User: The target is a CinA family protein from Candidatus Egerieicola.

Target sequence: MAWEPIIIIEPEHLGLHQTVMEQLLAQHKTIATGESCTGGSLAAWITTLPGASQVFECGVVTYANRIKTKLLGVKPETLEQHGAVSYDTCAQMALGLEKLSGADCNVAITGIAGPEGGTPEKPVGTVFIGLACEGKVWVEKYQLSPAGQDREQVQALARINALQMVNAYLSGTETSSFVTYREE

Starting minibinder: SEEERFQANVDYLVGLYREYLRRLREAGEDSPENLQALLDSFLANMRLIEIFFGRDPSEAVRERLRQ

Co-folded model of the target and the binder:
């Protein structure tokens, strides 16, 4: 069954940051974040919870391309050939974040929140979210503005979908989605 | 309906933070710092509701907290 994006907010989505934190605590695991289009708001959401310091290792915001390379080791060739919003960039961000943070769960987000920046190939709402765990990575491509959701809505959906991927990993439901990343 | 989803999200939010407040108090961990952190998390989730429903949930939240 294909992985389905959350576009319509249900009540349980409001508590995802808490659900994930409780799972991380119970499993003695940690989380780190590497954000671009969400501007740090995923890290901010996680750290609103009492006790977040027990599970949250670090959050970086690699807004500029050169900083994706400098902090997370994204290859300049990947950025030139595929752009910042791509499967390969997202995978490299997540794996680089794992190397940087040493966390058990490493969530990377790169995308086009709008209202500007879209192309026919990558319209506004195109967001890649990656989760690196144990040297393997799971990347999903999302369309988060299928009905014209604005920038703030796209950013919020990205946070929610990111934590849903972490929730699925911690619940053991998506083990086949992780691959050993190889760029050509 | 959209109204039903809005009310369900407000119900969930209020229930969630009532449960966390209860847990903090029972554990003797209801310090000013922890209560402020819980309030901040509550306000962040109220903001999510406002973003997705285009309306301020504050009055609906107050209505539930009066109980």
């Amino acid at each position: 069954m294909a992985w389905e994006p959350i576009i319509i907010i249900e009540p349980e989505h409001l508590g995802l940051h808490q659900t994930v934190m409780e799972q991380l605590l119970a499993q003695h695991k940690t989380i780190a974040t590497g954000e671009s289009c969400t501007g740090g708001s995923l890290a901010a959401w996680i750290t609103t919870l009492p006790g977040a310091s027990q599970v949250f290792e670090c959050g970086v915001v690699t807004y500029a391309n050169r900083i994706k390379t400098k902090l997370l080791g994204v290859k300049p060739e990947t950025l030139e050939q595929h752009g910042a919003v791509s499967y390969d960039t997202c995978a490299q961000m997540a794996l680089g974040l794992e190397k940087l943070s040493g966390a058990d769960c490493n969530v990377a987000i790169t995308g086009i929140a709008g209202p500007e920046g879209g192309t026919p190939e990558k319209p506004v709402g195109t967001v890649f979210i990656g989760l690196a765990c144990e040297g393997k990575v799971w990347v999903e491509k999302y369309q988060l503005s299928p009905a014209g959701q604005d920038r703030e809505q796209v950013q919020a959906l990205a946070r929610i979908n990111a934590l849903q991927m972490v929730n699925a990993y911690l619940s053991g439901t998506e083990t086949s989605s992780f691959v050993t990343y190889r760029e050509e | 309906s959209e109204e039903e989803r809005f009310q369900a999200n407000v119900d969930y939010l209020v229930g969630l933070y009532r449960e966390y407040l209860r847990r903090l108090r029972e554990a003797g961990e209801d310090s000013p710092e922890n209560l402020q952190a819980l309030l901040d998390s509550f306000l962040a989730n109220m903001r999510l509701i406002e973003i997705f429903f285009g309306r301020d949930p504050s009055e609906a939240v107050r209505e539930r907290l009066r109980q």

All structures and binding effects here are computed predictions rather than measurements.

If Tyr12Trp/Leu16Val is the only change to the binder, does predicted binding stay the same?

Model: No, it falls sharply in the model. In the parent sequence, on helix 1, Tyr12 lies against the target's Pro11, Glu12, Leu14 and Gly15, and Leu16 meets its Gln18. The variant has no reliable modelled placement, and neither replacement can be blamed alone.

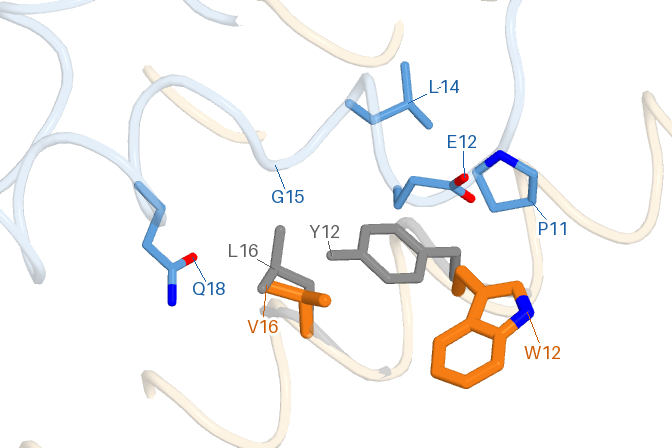
Tyr12Trp/Leu16Val overlaid on the parent's pose, with old side chains gray, new ones orange, and target Pro11, Glu12, Leu14, Gly15 and Gln18 blue. Dashes in these pictures mark polar contacts in a single prediction; the description keeps to bonds found in a majority of the models.

User: Classify Gly15Asp/Asn45Asp by its predicted effect on affinity.

Model: Affinity-enhancing in the model, so it becomes the parent sequence. Binder position 15, on helix 1, has no stable target contact before or after. On helix 2, Asp45 keeps asparagine's contact with target Leu14 and its hydrogen bond to target Trp45, but loses the bond to Leu14's backbone. Binder Tyr12 also leaves that leucine. These contacts do not explain the gain.

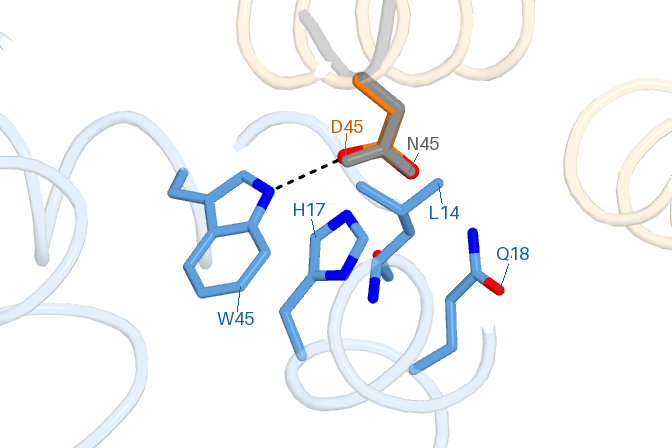
Asn45Asp beside target Leu14, His17, Gln18 and Trp45.

User: After Tyr17His/Asn34Met, is the binder expected to attach better?

Model: No, it is predicted to attach about as before, and the parent sequence stays. On helix 1, binder His17 loses tyrosine's hydrogen bond to target Gln18. On helix 2, Met34 rests against target Pro50, which asparagine only grazes. The loss and gain may cancel.

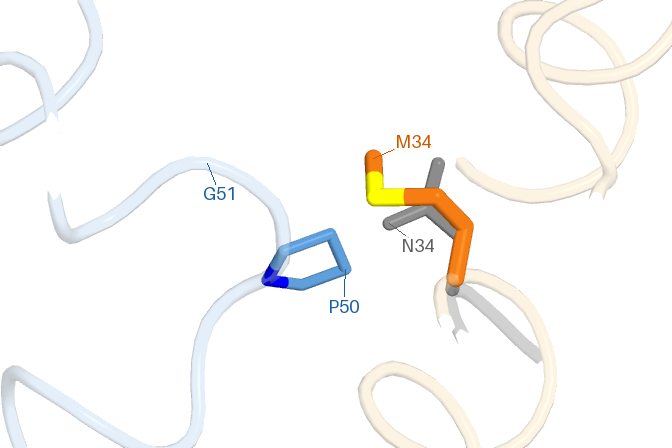
Asn34Met beside target Pro50 and Gly51.

User: Say what Arg47Pro/Ile51Phe does to the interaction.

Model: It greatly loosens the predicted interaction. On the parent's helix 2, Arg47 forms a salt bridge with target Glu152, while Ile51 touches target Glu152 and Gln153 and hydrogen-bonds to the latter through its backbone. The variant cannot be placed with confidence. Proline cannot form the bridge and may disrupt the helix, though phenylalanine could also contribute.

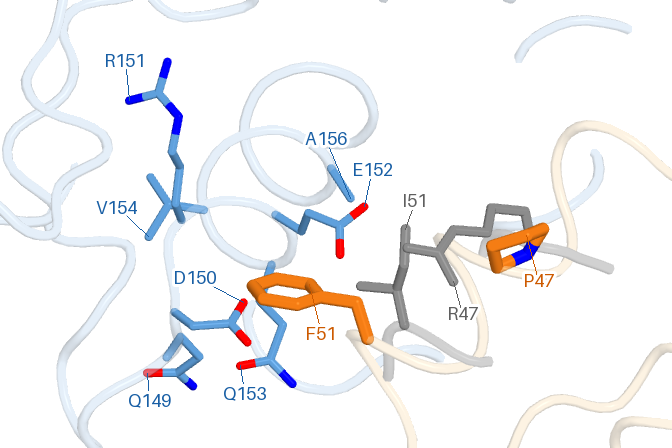
Arg47Pro/Ile51Phe overlaid on the parent's pose near target Glu152, Gln153 and Ala156.

User: Is binding gained or reduced with Ser41Asp?

Model: Reduced, by prediction. Ser41, on helix 2, hydrogen-bonds to target His17 and Thr48 and sits against Thr48. Aspartate keeps all this and adds packing with His17, while binder Tyr12 regains target Leu14. The contacts leave the decline unexplained, although confining a larger, charged group may be costly.

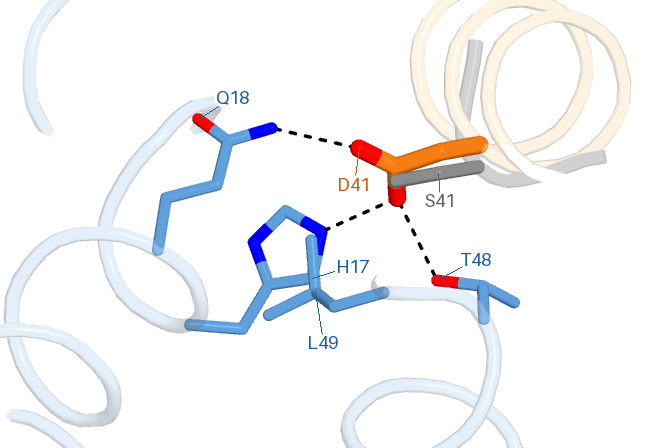
Ser41Asp beside target His17, Gln18, Thr48 and Leu49.

User: If Ser41His is the only difference from the parent sequence, does binding stay the same?

Model: No, it is predicted to decrease. Histidine keeps the bond to target His17 and touches Thr48 and Leu49, but loses the bond to Thr48. Binder Tyr12 regains target Leu14, yet Ala37 leaves target Pro50 and Asp45 loses its bond to target Trp45. The ring may nudge helix 2 out of place.

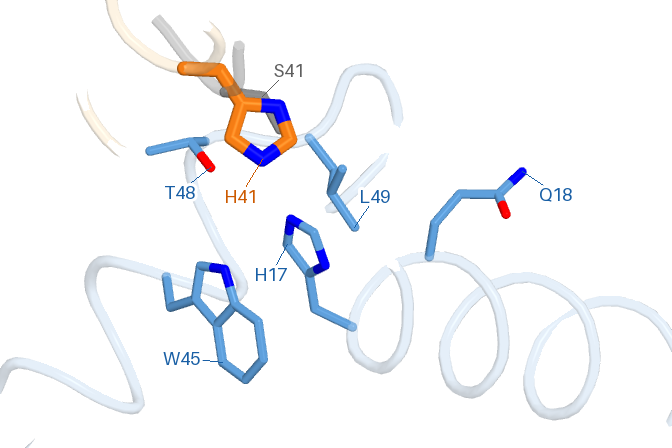
Ser41His beside target His17, Trp45, Thr48 and Leu49.

User: Classify Tyr12Ile/Ile51Tyr as affinity-enhancing, affinity-reducing or neutral.

Model: Strongly affinity-reducing, as computed. The parent's Tyr12 covers target Pro11 and Glu12, and its Ile51 meets target Glu152 and Gln153. No dependable pose emerges for the variant. Losing a ring at 12, adding one at 51, or both may spoil the fit.

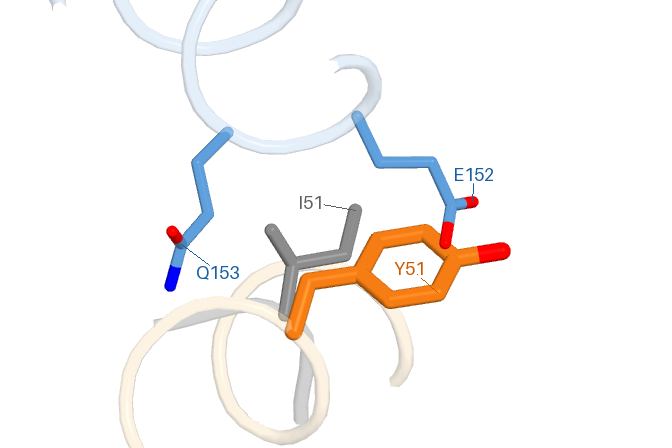
Ile51Tyr overlaid on the parent's pose near target Glu152 and Gln153.

User: After Leu13Asp, does the binder attach better?

Model: No, it is predicted to attach less well. Leu13, on helix 1, only brushes target Leu14, and aspartate makes no lasting contact. Binder Asp45 loses its bond to target Trp45, although Tyr12 regains target Leu14. Leu13 may support the binder's own hydrophobic packing, which a charge would disturb.

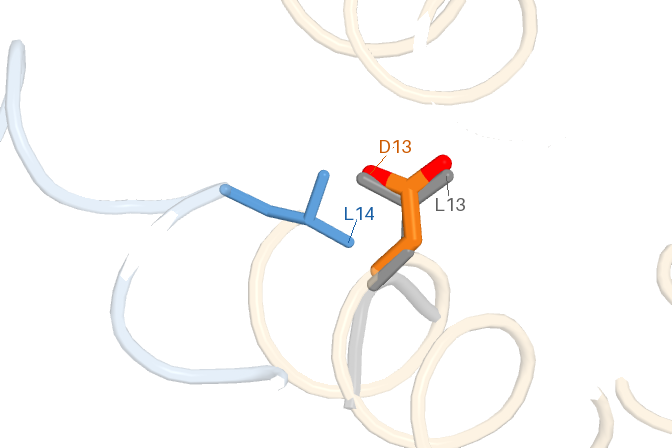
Leu13Asp beside target Leu14.

User: Say what Ser41Tyr does to the interaction.

Model: It loosens the modelled interaction. Tyrosine leans on target Thr48 and Leu49 but makes neither of serine's hydrogen bonds. Binder Tyr12 trades target Glu12 for Leu14, Ala37 leaves target Pro50, and Phe52 leaves target Gln153. The ring seems too bulky here.

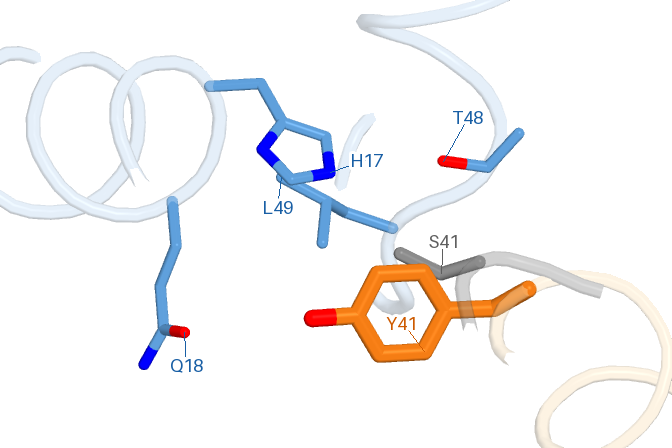
Ser41Tyr beside target His17, Gln18, Thr48 and Leu49.

User: Is binding gained or reduced with Asp45Trp?

Model: Predicted binding is reduced. Binder Asp45 touches target Leu14 and hydrogen-bonds to the target's own Trp45. The variant's placement is uncertain, but a large indole probably cannot stand in for a compact hydrogen-bond acceptor.

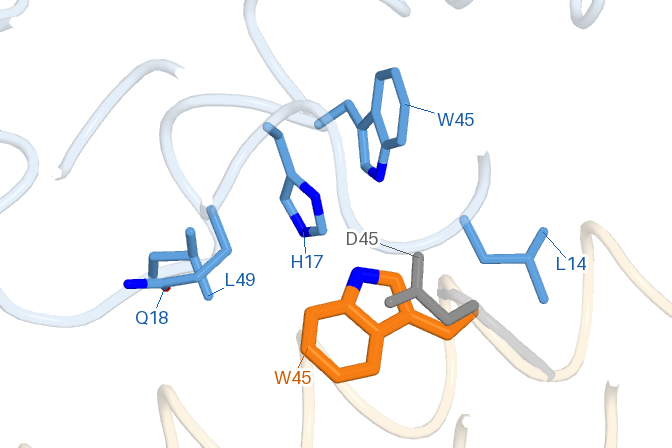
Binder Asp45Trp beside target Leu14, His17, Gln18, Trp45 and Leu49.

User: With Asp45Val as the only difference, does binding stay the same?

Model: No, it is expected to decrease. Valine keeps the contact with target Leu14, which binder Tyr12 also regains, but its side chain cannot hydrogen-bond to target Trp45. This suggests that polarity matters here as well as size.

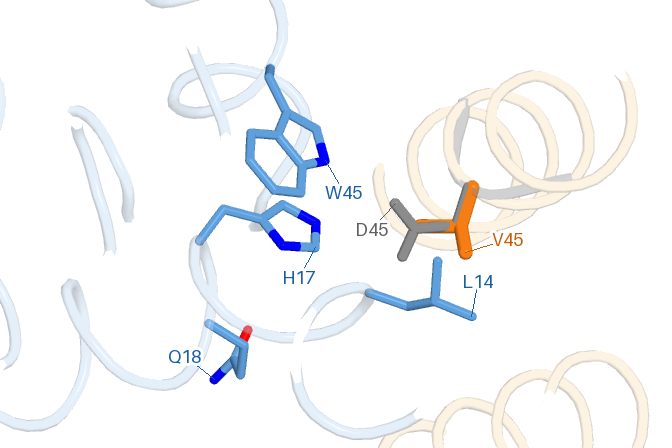
Asp45Val beside target Leu14, His17, Gln18 and Trp45.

User: How would you classify Ser41Arg?

Model: Affinity-reducing in the prediction. Arginine bonds to target Gln18 and reaches Leu49 and Pro50, abandoning His17 and Thr48. Binder Arg23 loses its salt bridge to target Glu22, and Ala37 leaves target Pro50. Binder Tyr12 shifts from target Glu12 to Leu14, and Phe52 gains target Ile160. Again, a side chain larger than serine appears to fit poorly.

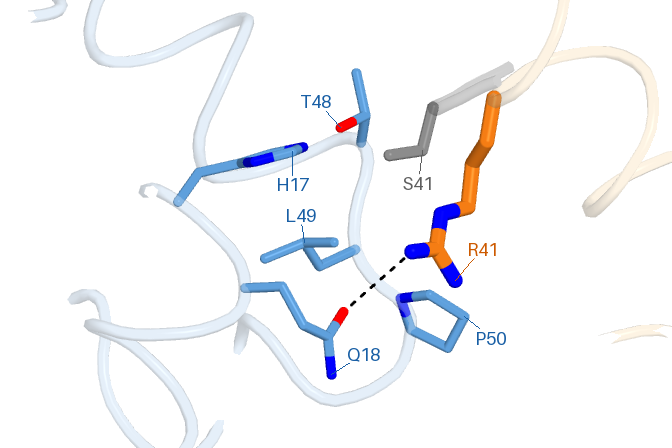
Ser41Arg beside target His17, Gln18, Thr48, Leu49 and Pro50.

User: Does the binder attach better after Leu48Trp?

Model: No, it is predicted to attach much less well. Leu48, on helix 2, nestles against target Leu14 and Trp45. The variant has no trustworthy pose, perhaps because tryptophan overfills this hydrophobic spot.

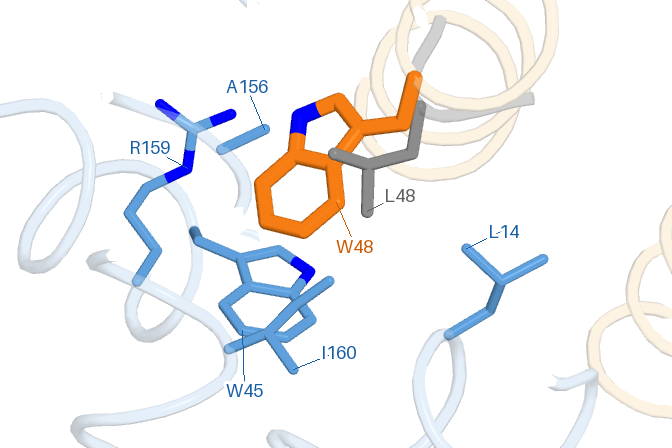
Leu48Trp beside target Leu14, Trp45, Ala156, Arg159 and Ile160.

User: What does Asn9His do to the interaction?

Model: It greatly tightens the predicted interaction, and this variant becomes the parent sequence. Asn9, on helix 1, touches target Pro11 and Leu14. Histidine keeps both, adds target Ile9 and Glu10, and hydrogen-bonds to Ile9's backbone. Binder Arg5 now bonds to that backbone too, while Phe52 trades target Gln153 for Ile160. The flat, polar ring likely suits this target loop by combining packing with hydrogen bonding.

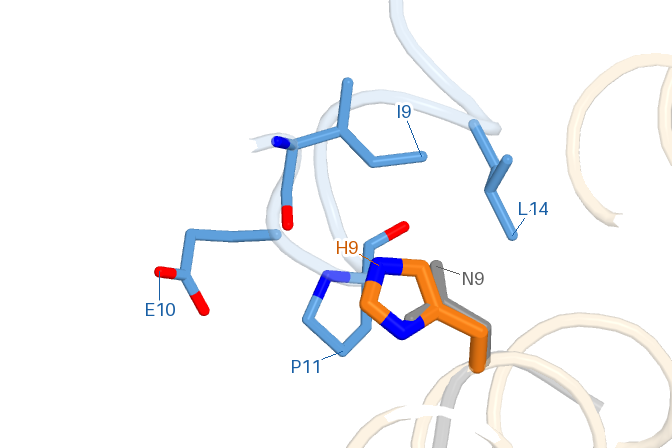
Asn9His beside target Ile9, Glu10, Pro11 and Leu14.

User: Is binding gained or reduced with Asn34Trp?

Model: Gained, by prediction, and the replacement joins the parent sequence. Asn34 by now rests on target Pro50, and tryptophan extends the coverage to Gly51, plausibly because a broad ring lies well on a proline-glycine loop. Binder Tyr12 regains target Leu14, Asp40 meets target Thr48, and Asp45 bonds to the backbone of target Gly15.

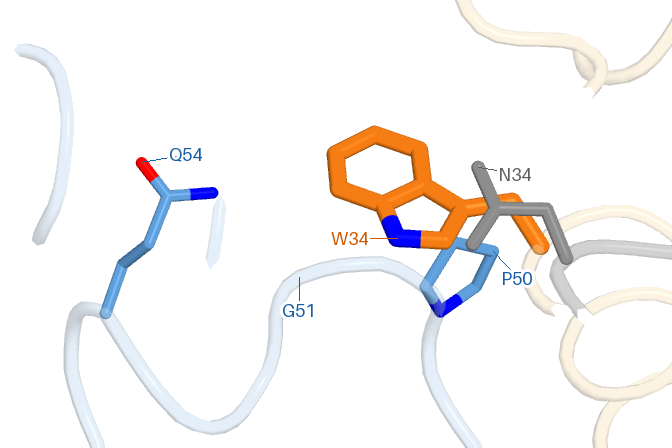
Asn34Trp beside target Pro50, Gly51 and Gln54.

User: If Leu38Ser/Phe52Met is the only change, does binding stay the same?

Model: No, computed binding decreases. On helix 2, Ser38 only skims target Pro50, where leucine sits firmly. Met52 keeps target Ile9, Gln153 and Leu157 but loses Ala156 and Ile160. Binder Phe53 gains target Ile9, while Tyr20, Arg23 and Trp34 lose target Gln18, Glu22 and Gly51, respectively. Reduced hydrophobic coverage is a plausible cause, though the replacements' effects cannot be separated.

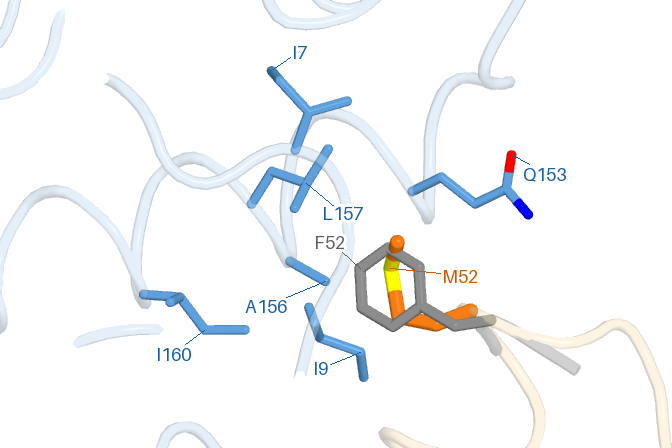
Phe52Met beside target Ile9, Gln153, Ala156, Leu157 and Ile160.

User: Which design is best overall, and what does this target want?

Model: The best carries Asn9His/Gly15Asp/Asn34Trp/Asn45Asp. It is predicted to bind far better than the start, with a confidently modelled interface.

Final sequence: SEEERFQAHVDYLVDLYREYLRRLREAGEDSPEWLQALLDSFLADMRLIEIFFGRDPSEAVRERLRQ

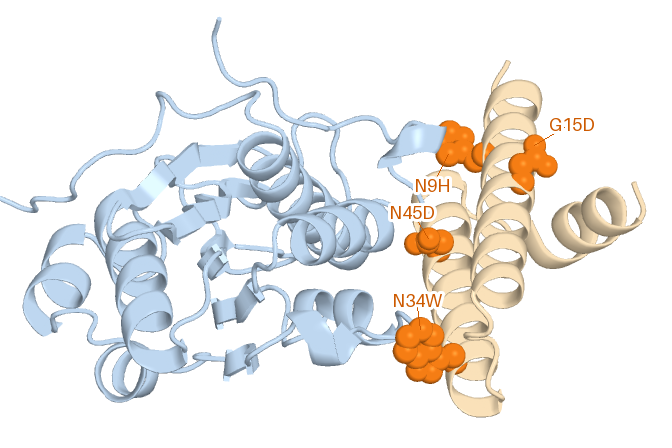
The final complex, with the target pale blue, the binder pale orange and side chains that differ from the start as orange spheres.

The predictions favor histidine at binder position 9 against the target's Ile9 loop, and tryptophan at 34 over its Pro50 and Gly51. They favor a small serine at 41 beside target His17 and Thr48, a compact hydrogen-bond acceptor at 45 facing target Trp45, and leucines at 13 and 48. Keeping binder Tyr12, Leu16, Leu38, Arg47, Ile51 and Phe52 also looks preferable, though that evidence comes only from paired replacements.

The predictions disfavor larger or charged residues at 41, hydrophobic ones at 45, aspartate at 13 and tryptophan at 48. Less certainly, they also argue against proline at 47 and aromatic rings at 51.